Stepwise changes to a nanobody against a plasmid stabilization protein

The target was a plasmid stabilization protein from unclassified Bacteroidota, possibly a single domain of it.

Target sequence: MNIKLSPFAEQDLDESKEYYDQQKIGLGDEFISEIVEKFELIKQNPKQFPIQYKKMQKATLDRFSFGIFYIVKNLTIYVLGIFHSSRNPKTMKDRYKTQG

Starting nanobody (VHH), numbered sequentially along the chain: QVQLVESGGGLVQPGGSLRLSCAASGFTVSSYHISWVRQAPGEGFEWVSSIDKDGNTYDGDSAKGRFTTSRDDAKNTLYLQMSNLQPEDTGVYYCATLVRDSSGYLEFSWGQGTQVTVSS

Predicted structure:
């Protein structure tokens, strides 16, 4: 089962990596390594993480206060967003409506 | 089809050296930021080293001074040269990247990994 990032989720990832790289060189890569770990867990069992809104599930990072928001469609996992935990819930719902 | 195949792992004594390879197909390695990550038994993933599109390399704290990432664009392959290996370097090593598919989505890709074991 493949994981694909929507263009909006790609932007989320790029912005977050840049933010952490500005704090400390290499911190953005550490952030990405935890994202990779969660992607592997999602691939192993896509249903293991809680439903957050309709069909959209949320896998929460351990070290960084971010969530990976995804849906499963036609044997593919689509990442719709990667948001800091402080982000307005409306943003997450809008992503689902636009991409879900 | 995007594919990454890691190889070159094995059993080595402390202080030894290994060179890992990451052979790519379905995309051009010089067009993407590509990272080496590793996973020790019972642990999460740790970033080891990365190479960007311009050929600049970035090393995690555990790799600084011991590991060198390089790229051979003619062979479409990345390398991780590891020296002075220690037992804590034991784990499965992966190369990973995000590659844009024909539909415009970024697809997360990594290989099966290659096992590195450092023990006396």
């Amino acid at each position: 089962m493949n994981i694909k990032l929507s263009p909006f989720a790609e932007q989320d990832l790029d912005e977050s990596k840049e933010y952490y790289d500005q704090q400390k060189i290499g911190l953005g890569d550490e952030f990405i390594s935890e994202i990779v770990e969660k992607f592997e867990l999602i691939k192993q069992n896509p249903k293991q993480f809680p439903i957050q809104y309709k069909k959209m599930q949320k896998a929460t990072l351990d070290r960084f206060s971010f969530g990976i928001f995804y849906i499963v469609k036609n044997l593919t996992i689509y990442v719709l967003g990667i948001f800091h935990s402080s982000r307005n819930p409306k943003t997450m719902k809008d992503r689902y409506k636009t991409q879900g | 089809q995007v594919q990454l195949v890691e190889s070159g792992g094995g059993l080595v004594q402390p202080g030894g050296s290994l060179r890992l390879s990451c052979a790519a197909s379905g995309f051009t390695v010089s067009s993407y930021h590509i990272s080496w990550v590793r996973q020790a038994p019972g642990e999460g993933f740790e970033w080891v080293s990365s190479i960007d599109k311009d050929g600049n390399t970035y090393d995690g704290d555990s790799a600084k001074g011991r590991f060198t990432t390089s790229r051979d664009d003619a062979k479409n392959t990345l390398y991780l040269q590891m020296s002075n290996l220690q037992p804590e370097d034991t784990g499965v090593y992966y190369c990973a990247t995000l590659v844009r598919d024909s539909s415009g989505y970024l697809e997360f890709s990594w290989g099966q990994g290659t096992q590195v074991t450092v023990s006396s």

All structures and binding effects reported here were predicted by computation, and none was measured experimentally.

Round 1 applied S50D to the starting design. The binder's Ser50, in CDR2, formed a hydrogen bond with Asp29 of the target. Predicted binding was reduced, and the change was dropped. The variant could not be placed on the target with confidence, so its contacts were unknown. Aspartate probably suited this site poorly because it was larger than serine and replaced a hydrogen-bond donor with a negative charge beside another carboxylate.

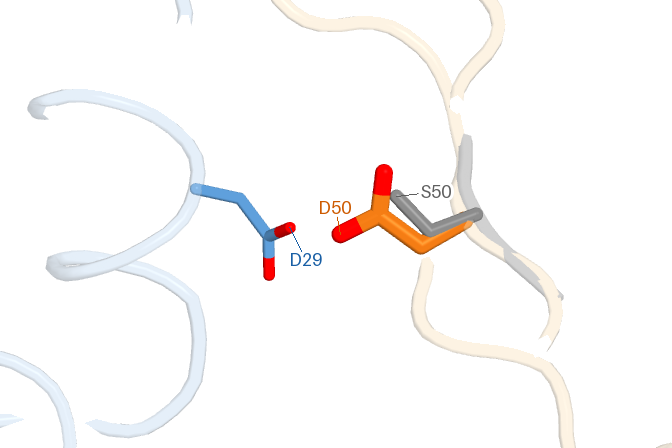
S50D near target Asp29, with the variant laid onto the earlier design's pose, the old side chain in gray, the new one in orange and the target in blue. Only one of the repeated predictions is pictured each time, with dashes for its possible hydrogen bonds; the description keeps to bonds found in a majority of the models.

In round 2, S50Y replaced the same serine, the partner of target Asp29, with an aromatic residue. This reduced predicted binding, and the starting design remained the current lead. Again no reliable binding arrangement emerged. Tyrosine retained a hydroxyl but carried it at the far end of a bulky ring, which suggested a lack of room at this position.

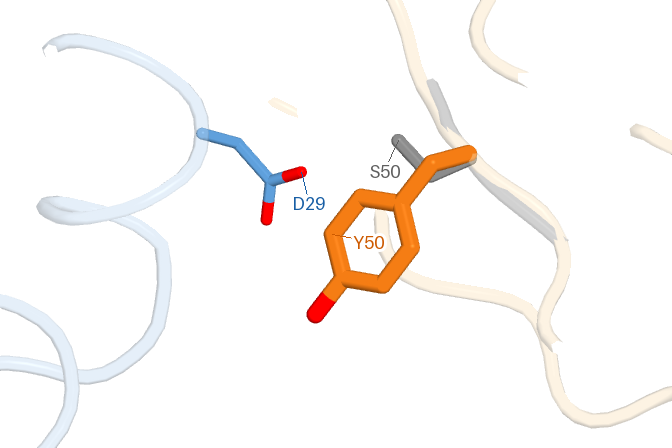
S50Y beside target Asp29, with the variant overlaid on the earlier design's pose.

Round 3 introduced F108Y in CDR3. The binder's Phe108 made a backbone-to-backbone hydrogen bond with Ile3, in a strand of the target, and rested against the target's helical residues Val36 and Phe39. Predicted binding was essentially unchanged, and the change was not kept. Tyr108 preserved these interactions and also touched target Lys43. The shared ring appeared to do the work, with the hydroxyl bringing no net benefit in this background.

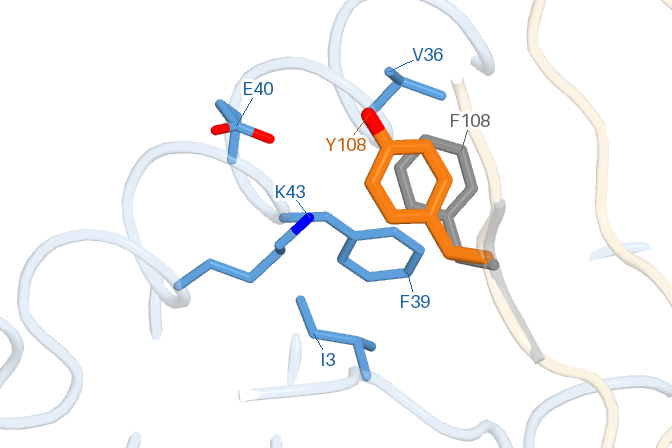
F108Y with target Ile3, Val36, Phe39, Glu40 and Lys43.

The change in round 4 was Y58P, at a CDR2 tyrosine that had no consistent contact with the target. Predicted binding was improved, and the variant became the current lead. Pro58 only grazed target Asp29, too little to account for the gain. Removing the large tyrosine may have let the neighboring binder surface settle against the target.

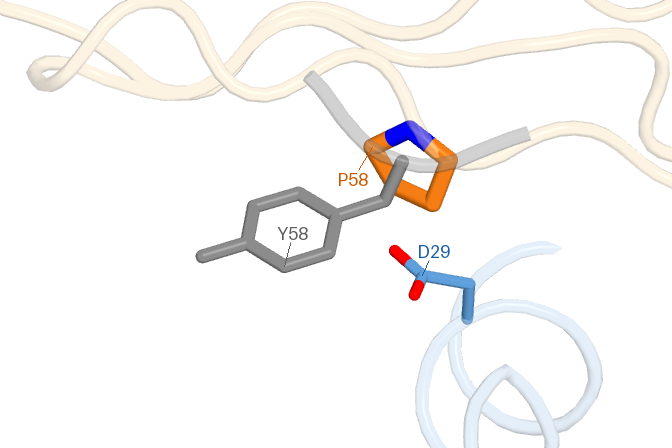
Y58P and the nearby target residue Asp29.

Round 5 tested F108N, exchanging the ring that lay against target Val36 and Phe39, at the position whose backbone bonded to target Ile3, for a small amide. The result was reduced predicted binding, so Phe108 stayed. The modelled placement of the variant was uncertain. Asparagine was probably too short and too polar to cover the hydrophobic patch that phenylalanine had occupied.

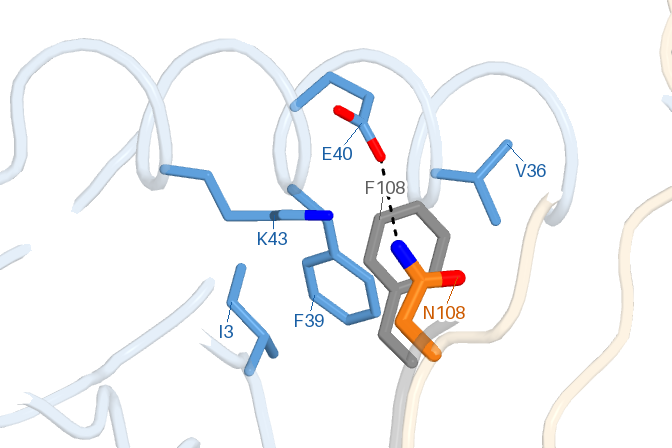
F108N shown with target Ile3, Val36, Phe39, Glu40 and Lys43.

Round 6 made the CDR3 change L106K. The binder's Leu106 shared a backbone hydrogen bond with target Leu5 and leaned on target Glu10. Predicted binding was reduced relative to the current lead, which was retained. Lys106 kept both interactions but formed no salt bridge with the glutamate. Elsewhere, binder Phe108 lost its backbone bond to target Ile3, and binder Glu107 lost contact with target Lys4. New packing appeared between binder Phe108 and target Leu13 and Ile32, and between binder Phe45 and target Val36. Leucine thus seemed to help seat CDR3 along the target strand, and the new contacts apparently did not compensate for the disturbed pairing.

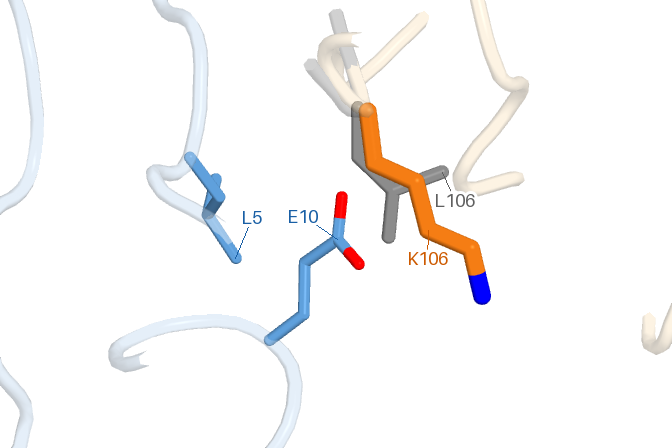
L106K next to target Leu5 and Glu10.

In round 7, R100L replaced the CDR3 arginine that formed a salt bridge with target Glu10. The variant showed reduced predicted binding and was discarded. It yielded no dependable model of the complex. Leucine could offer the glutamate neither a positive charge nor a hydrogen bond, so loss of the ion pair was the likely cause.

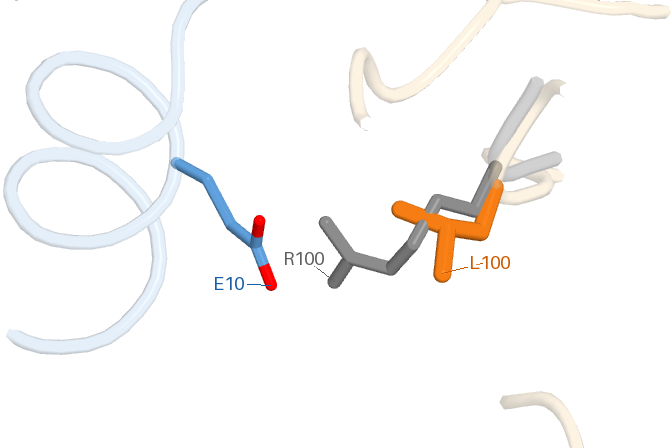
R100L with target Glu10.

Round 8 examined P58K, at the binder proline that lightly brushed target Asp29. Predicted binding remained about the same, and the proline was kept. Lys58 formed salt bridges with target Asp21 and Asp29 but also came close to the positively charged target Lys17. Attraction and repulsion may have roughly cancelled. The similar performance of two such different residues also fitted the idea that the earlier gain came from removing tyrosine.

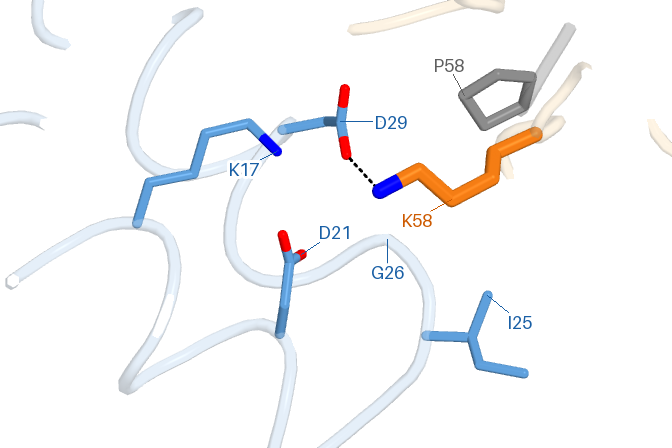
P58K among target Lys17, Asp21, Ile25, Gly26 and Asp29.

Round 9 moved to CDR1 with V29L. The binder's Val29 had no persistent contact with the target. The change improved predicted binding and joined Y58P in the current lead. Leu29 made no lasting contact either, so the interface offered no direct explanation. Position 29 often points into the body of a nanobody, and the larger side chain may have supported the CDR1 loop from within.

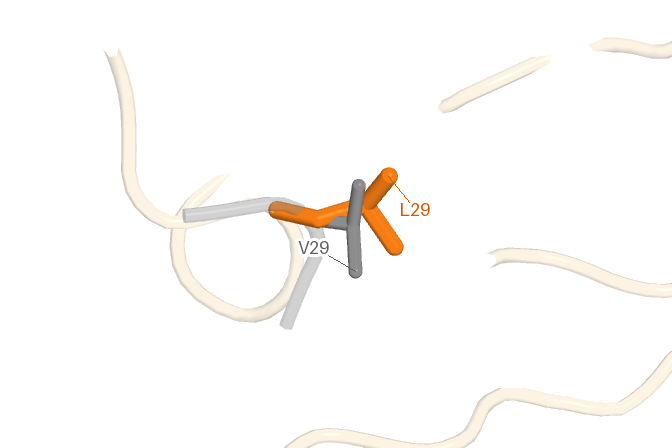
V29L, with no target residue close enough to be drawn.

In round 10, S50T added a methyl group to binder Ser50, which in the current lead made only marginal contact with target Asp29. Predicted binding was greatly reduced, and the change was rejected. Thr50 likewise just reached Asp29, but its surroundings shifted. Binder His33 lost its hydrogen bond to target Asp29, binder Trp47 lost its packing against target Glu30, and binder Asp61 came near the like charge of Glu30. Even a small branch therefore appeared to crowd the neighboring residues that held this target helix.

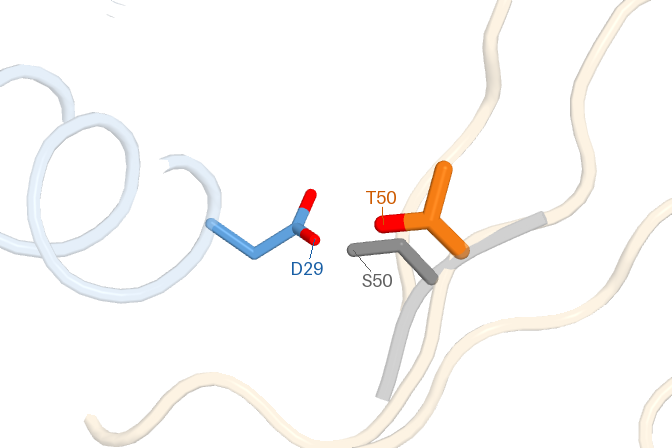
S50T beside target Asp29.

Round 11 tried S50V, giving the same serine at the edge of target Asp29 a branched, nonpolar replacement. A large reduction in predicted binding followed, and the current lead stood. No trustworthy arrangement of the complex was obtained. Valine had the shape of threonine without its hydroxyl. All the replacements at this position were larger than serine, and all reduced predicted binding whatever their polarity, which pointed to size as the common constraint.

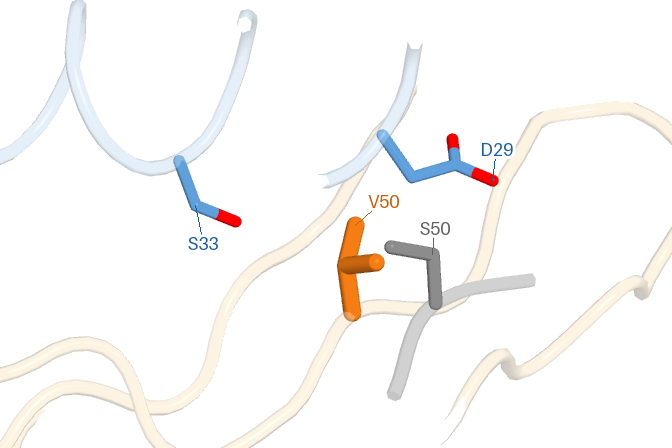
S50V with target Asp29 and Ser33.

Round 12 returned to CDR3 with Y105L. The binder's Tyr105 lay against target Lys4, Leu5, Ser6 and Tyr78. Predicted binding was greatly improved, and this variant, which also carried Y58P/V29L, became the current lead. Leu105 touched only target Lys4 and Pro7, but new packing appeared well away from the change. Binder His33 met target Ile32, while the binder's framework residues Val37 and Phe45 met target Glu37 and Leu41, respectively. The smaller side chain probably allowed the whole nanobody to sit more closely against the helical face, outweighing the local contacts given up.

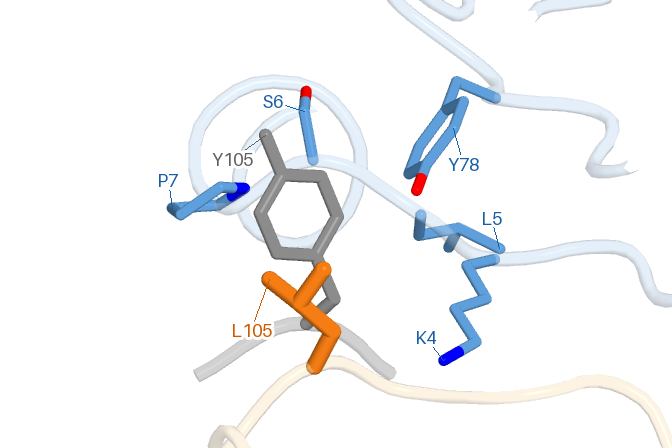
Y105L with target Lys4, Leu5, Ser6, Pro7 and Tyr78.

Round 13 repeated F108Y in this new background. Binder Phe108 still bonded to the backbone of target Ile3 and now packed against target Ile3, Val36, Phe39, Glu40 and Lys43. This time predicted binding was greatly reduced, and the change was not adopted. Tyr108 kept most of these contacts and made a hydrogen bond to Glu40. However, the packing that binder His33, Val37 and Phe45 had gained in round 12 disappeared. Instead, binder His33 touched target Lys17, binder Trp47 touched target Gly26, and binder Ser50 bonded to target Asp29. A hydroxyl tolerated in the earlier arrangement seemed incompatible with the closer fit, despite its new hydrogen bond.

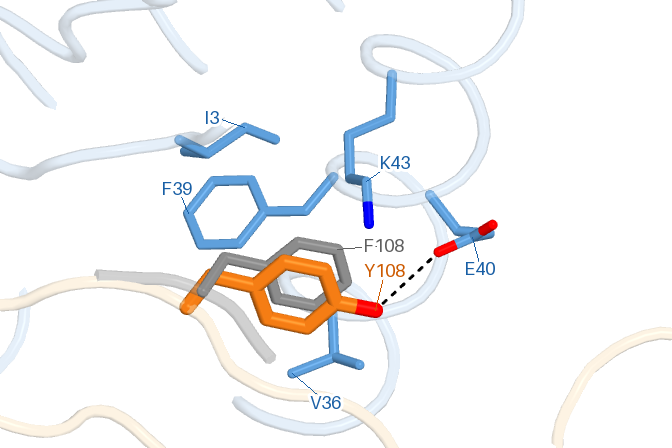
F108Y in the Leu105 background, with target Ile3, Val36, Phe39, Glu40 and Lys43.

In round 14, F108T put a small polar residue in place of the ring that spanned target Ile3, Val36, Phe39, Glu40 and Lys43. Predicted binding was sharply reduced, leaving the current lead in place. Thr108 touched target Phe39 and hydrogen-bonded to target Lys43, but it lacked the backbone bond to Ile3 and the remaining packing. The wider interface rearranged as in round 13. Like asparagine, threonine was probably too small to bridge the target's strand and helix.

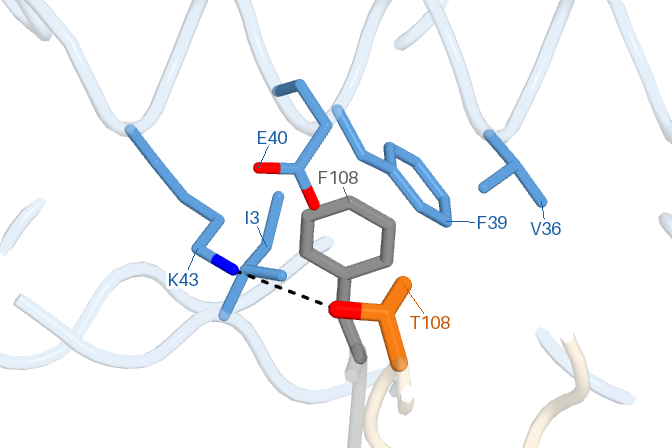
F108T alongside target Ile3, Val36, Phe39, Glu40 and Lys43.

Round 15 applied A96G at the base of CDR3, where the binder's alanine methyl group touched target Val36. The change greatly reduced predicted binding and was set aside. Gly96 had no stable target contact, and the packing gained in round 12 was again lost. Binder Phe45 moved onto target Val36, binder Trp47 contacted target Gly26, and binder Ser50 bonded to target Asp29. The methyl group likely filled a small space needed for the close fit, and glycine may also have loosened the backbone.

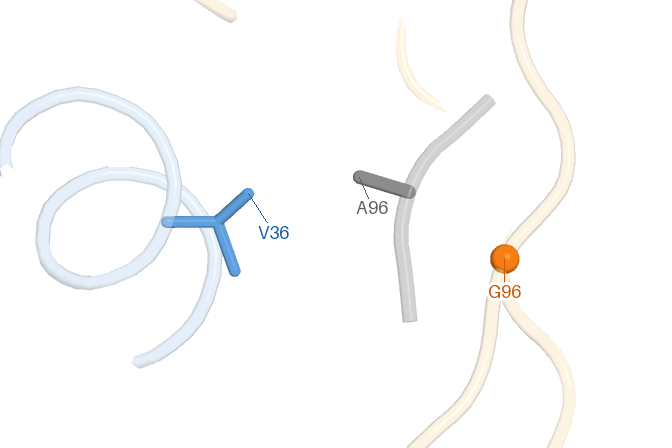
A96G with target Val36.

Round 16 tested L106V, shortening the binder leucine that contacted target Glu10 and bonded through its backbone to target Leu5. Predicted binding was strongly reduced, and Leu106 was retained. Val106 preserved both local interactions, but packing was lost between binder His33 and target Ile32, binder Ala96 and target Val36, and binder Leu98 and target Leu5. As with lysine, the cost appeared at other positions, suggesting that the shape of leucine helped position CDR3 and the surface around it.

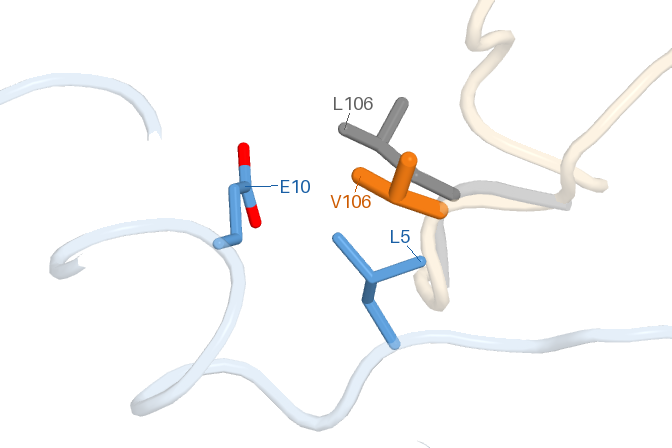
L106V near target Leu5 and Glu10.

The best design overall was the one from round 12, carrying V29L/Y58P/Y105L. Its predicted binding was greatly improved over the starting nanobody, and its interface was modelled with confidence.

Final sequence: QVQLVESGGGLVQPGGSLRLSCAASGFTLSSYHISWVRQAPGEGFEWVSSIDKDGNTPDGDSAKGRFTTSRDDAKNTLYLQMSNLQPEDTGVYYCATLVRDSSGLLEFSWGQGTQVTVSS

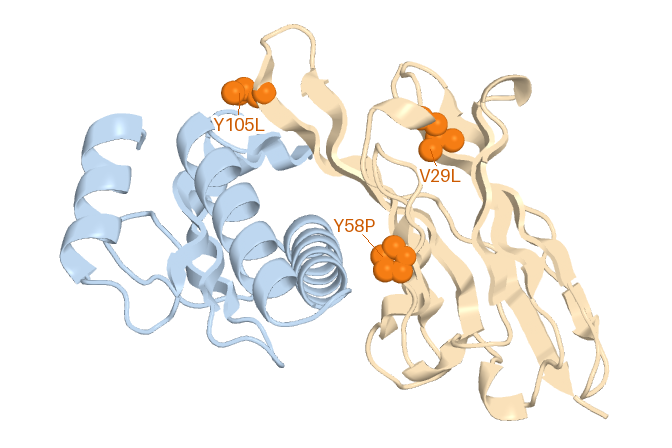
The whole final complex, with the target in pale blue, the binder in pale orange and the side chains that differ from the start as orange spheres.

Taken together, the predictions favored a binder that paired CDR3 with the target's N-terminal strand while lying closely against the adjacent helical face. The backbones of binder Leu106 and Phe108 bonded to target Leu5 and Ile3. Position 108 favored an unsubstituted aromatic ring over target Val36 and Phe39, position 106 a leucine, position 96 the methyl group of alanine, and position 100 a positive charge opposite target Glu10. Binder Asp101 and Glu107 supplied polar partners for target Lys4 and Asn2, and binder His33, Val37, Phe45, Trp47, Leu98 and Trp110 completed the packing, although none of these was varied.

The predictions also favored a small serine at binder position 50, leucine at 29, and less bulky residues than tyrosine at 58 (proline or lysine) and 105 (leucine). They disfavored enlarging position 50, removing the charge at 100, placing lysine or valine at 106 or glycine at 96, and shrinking the ring at 108 or, once Leu105 was present, adding a hydroxyl to it. Preserving the fit across both strand and helix appeared to matter more than adding an individual hydrogen bond or salt bridge.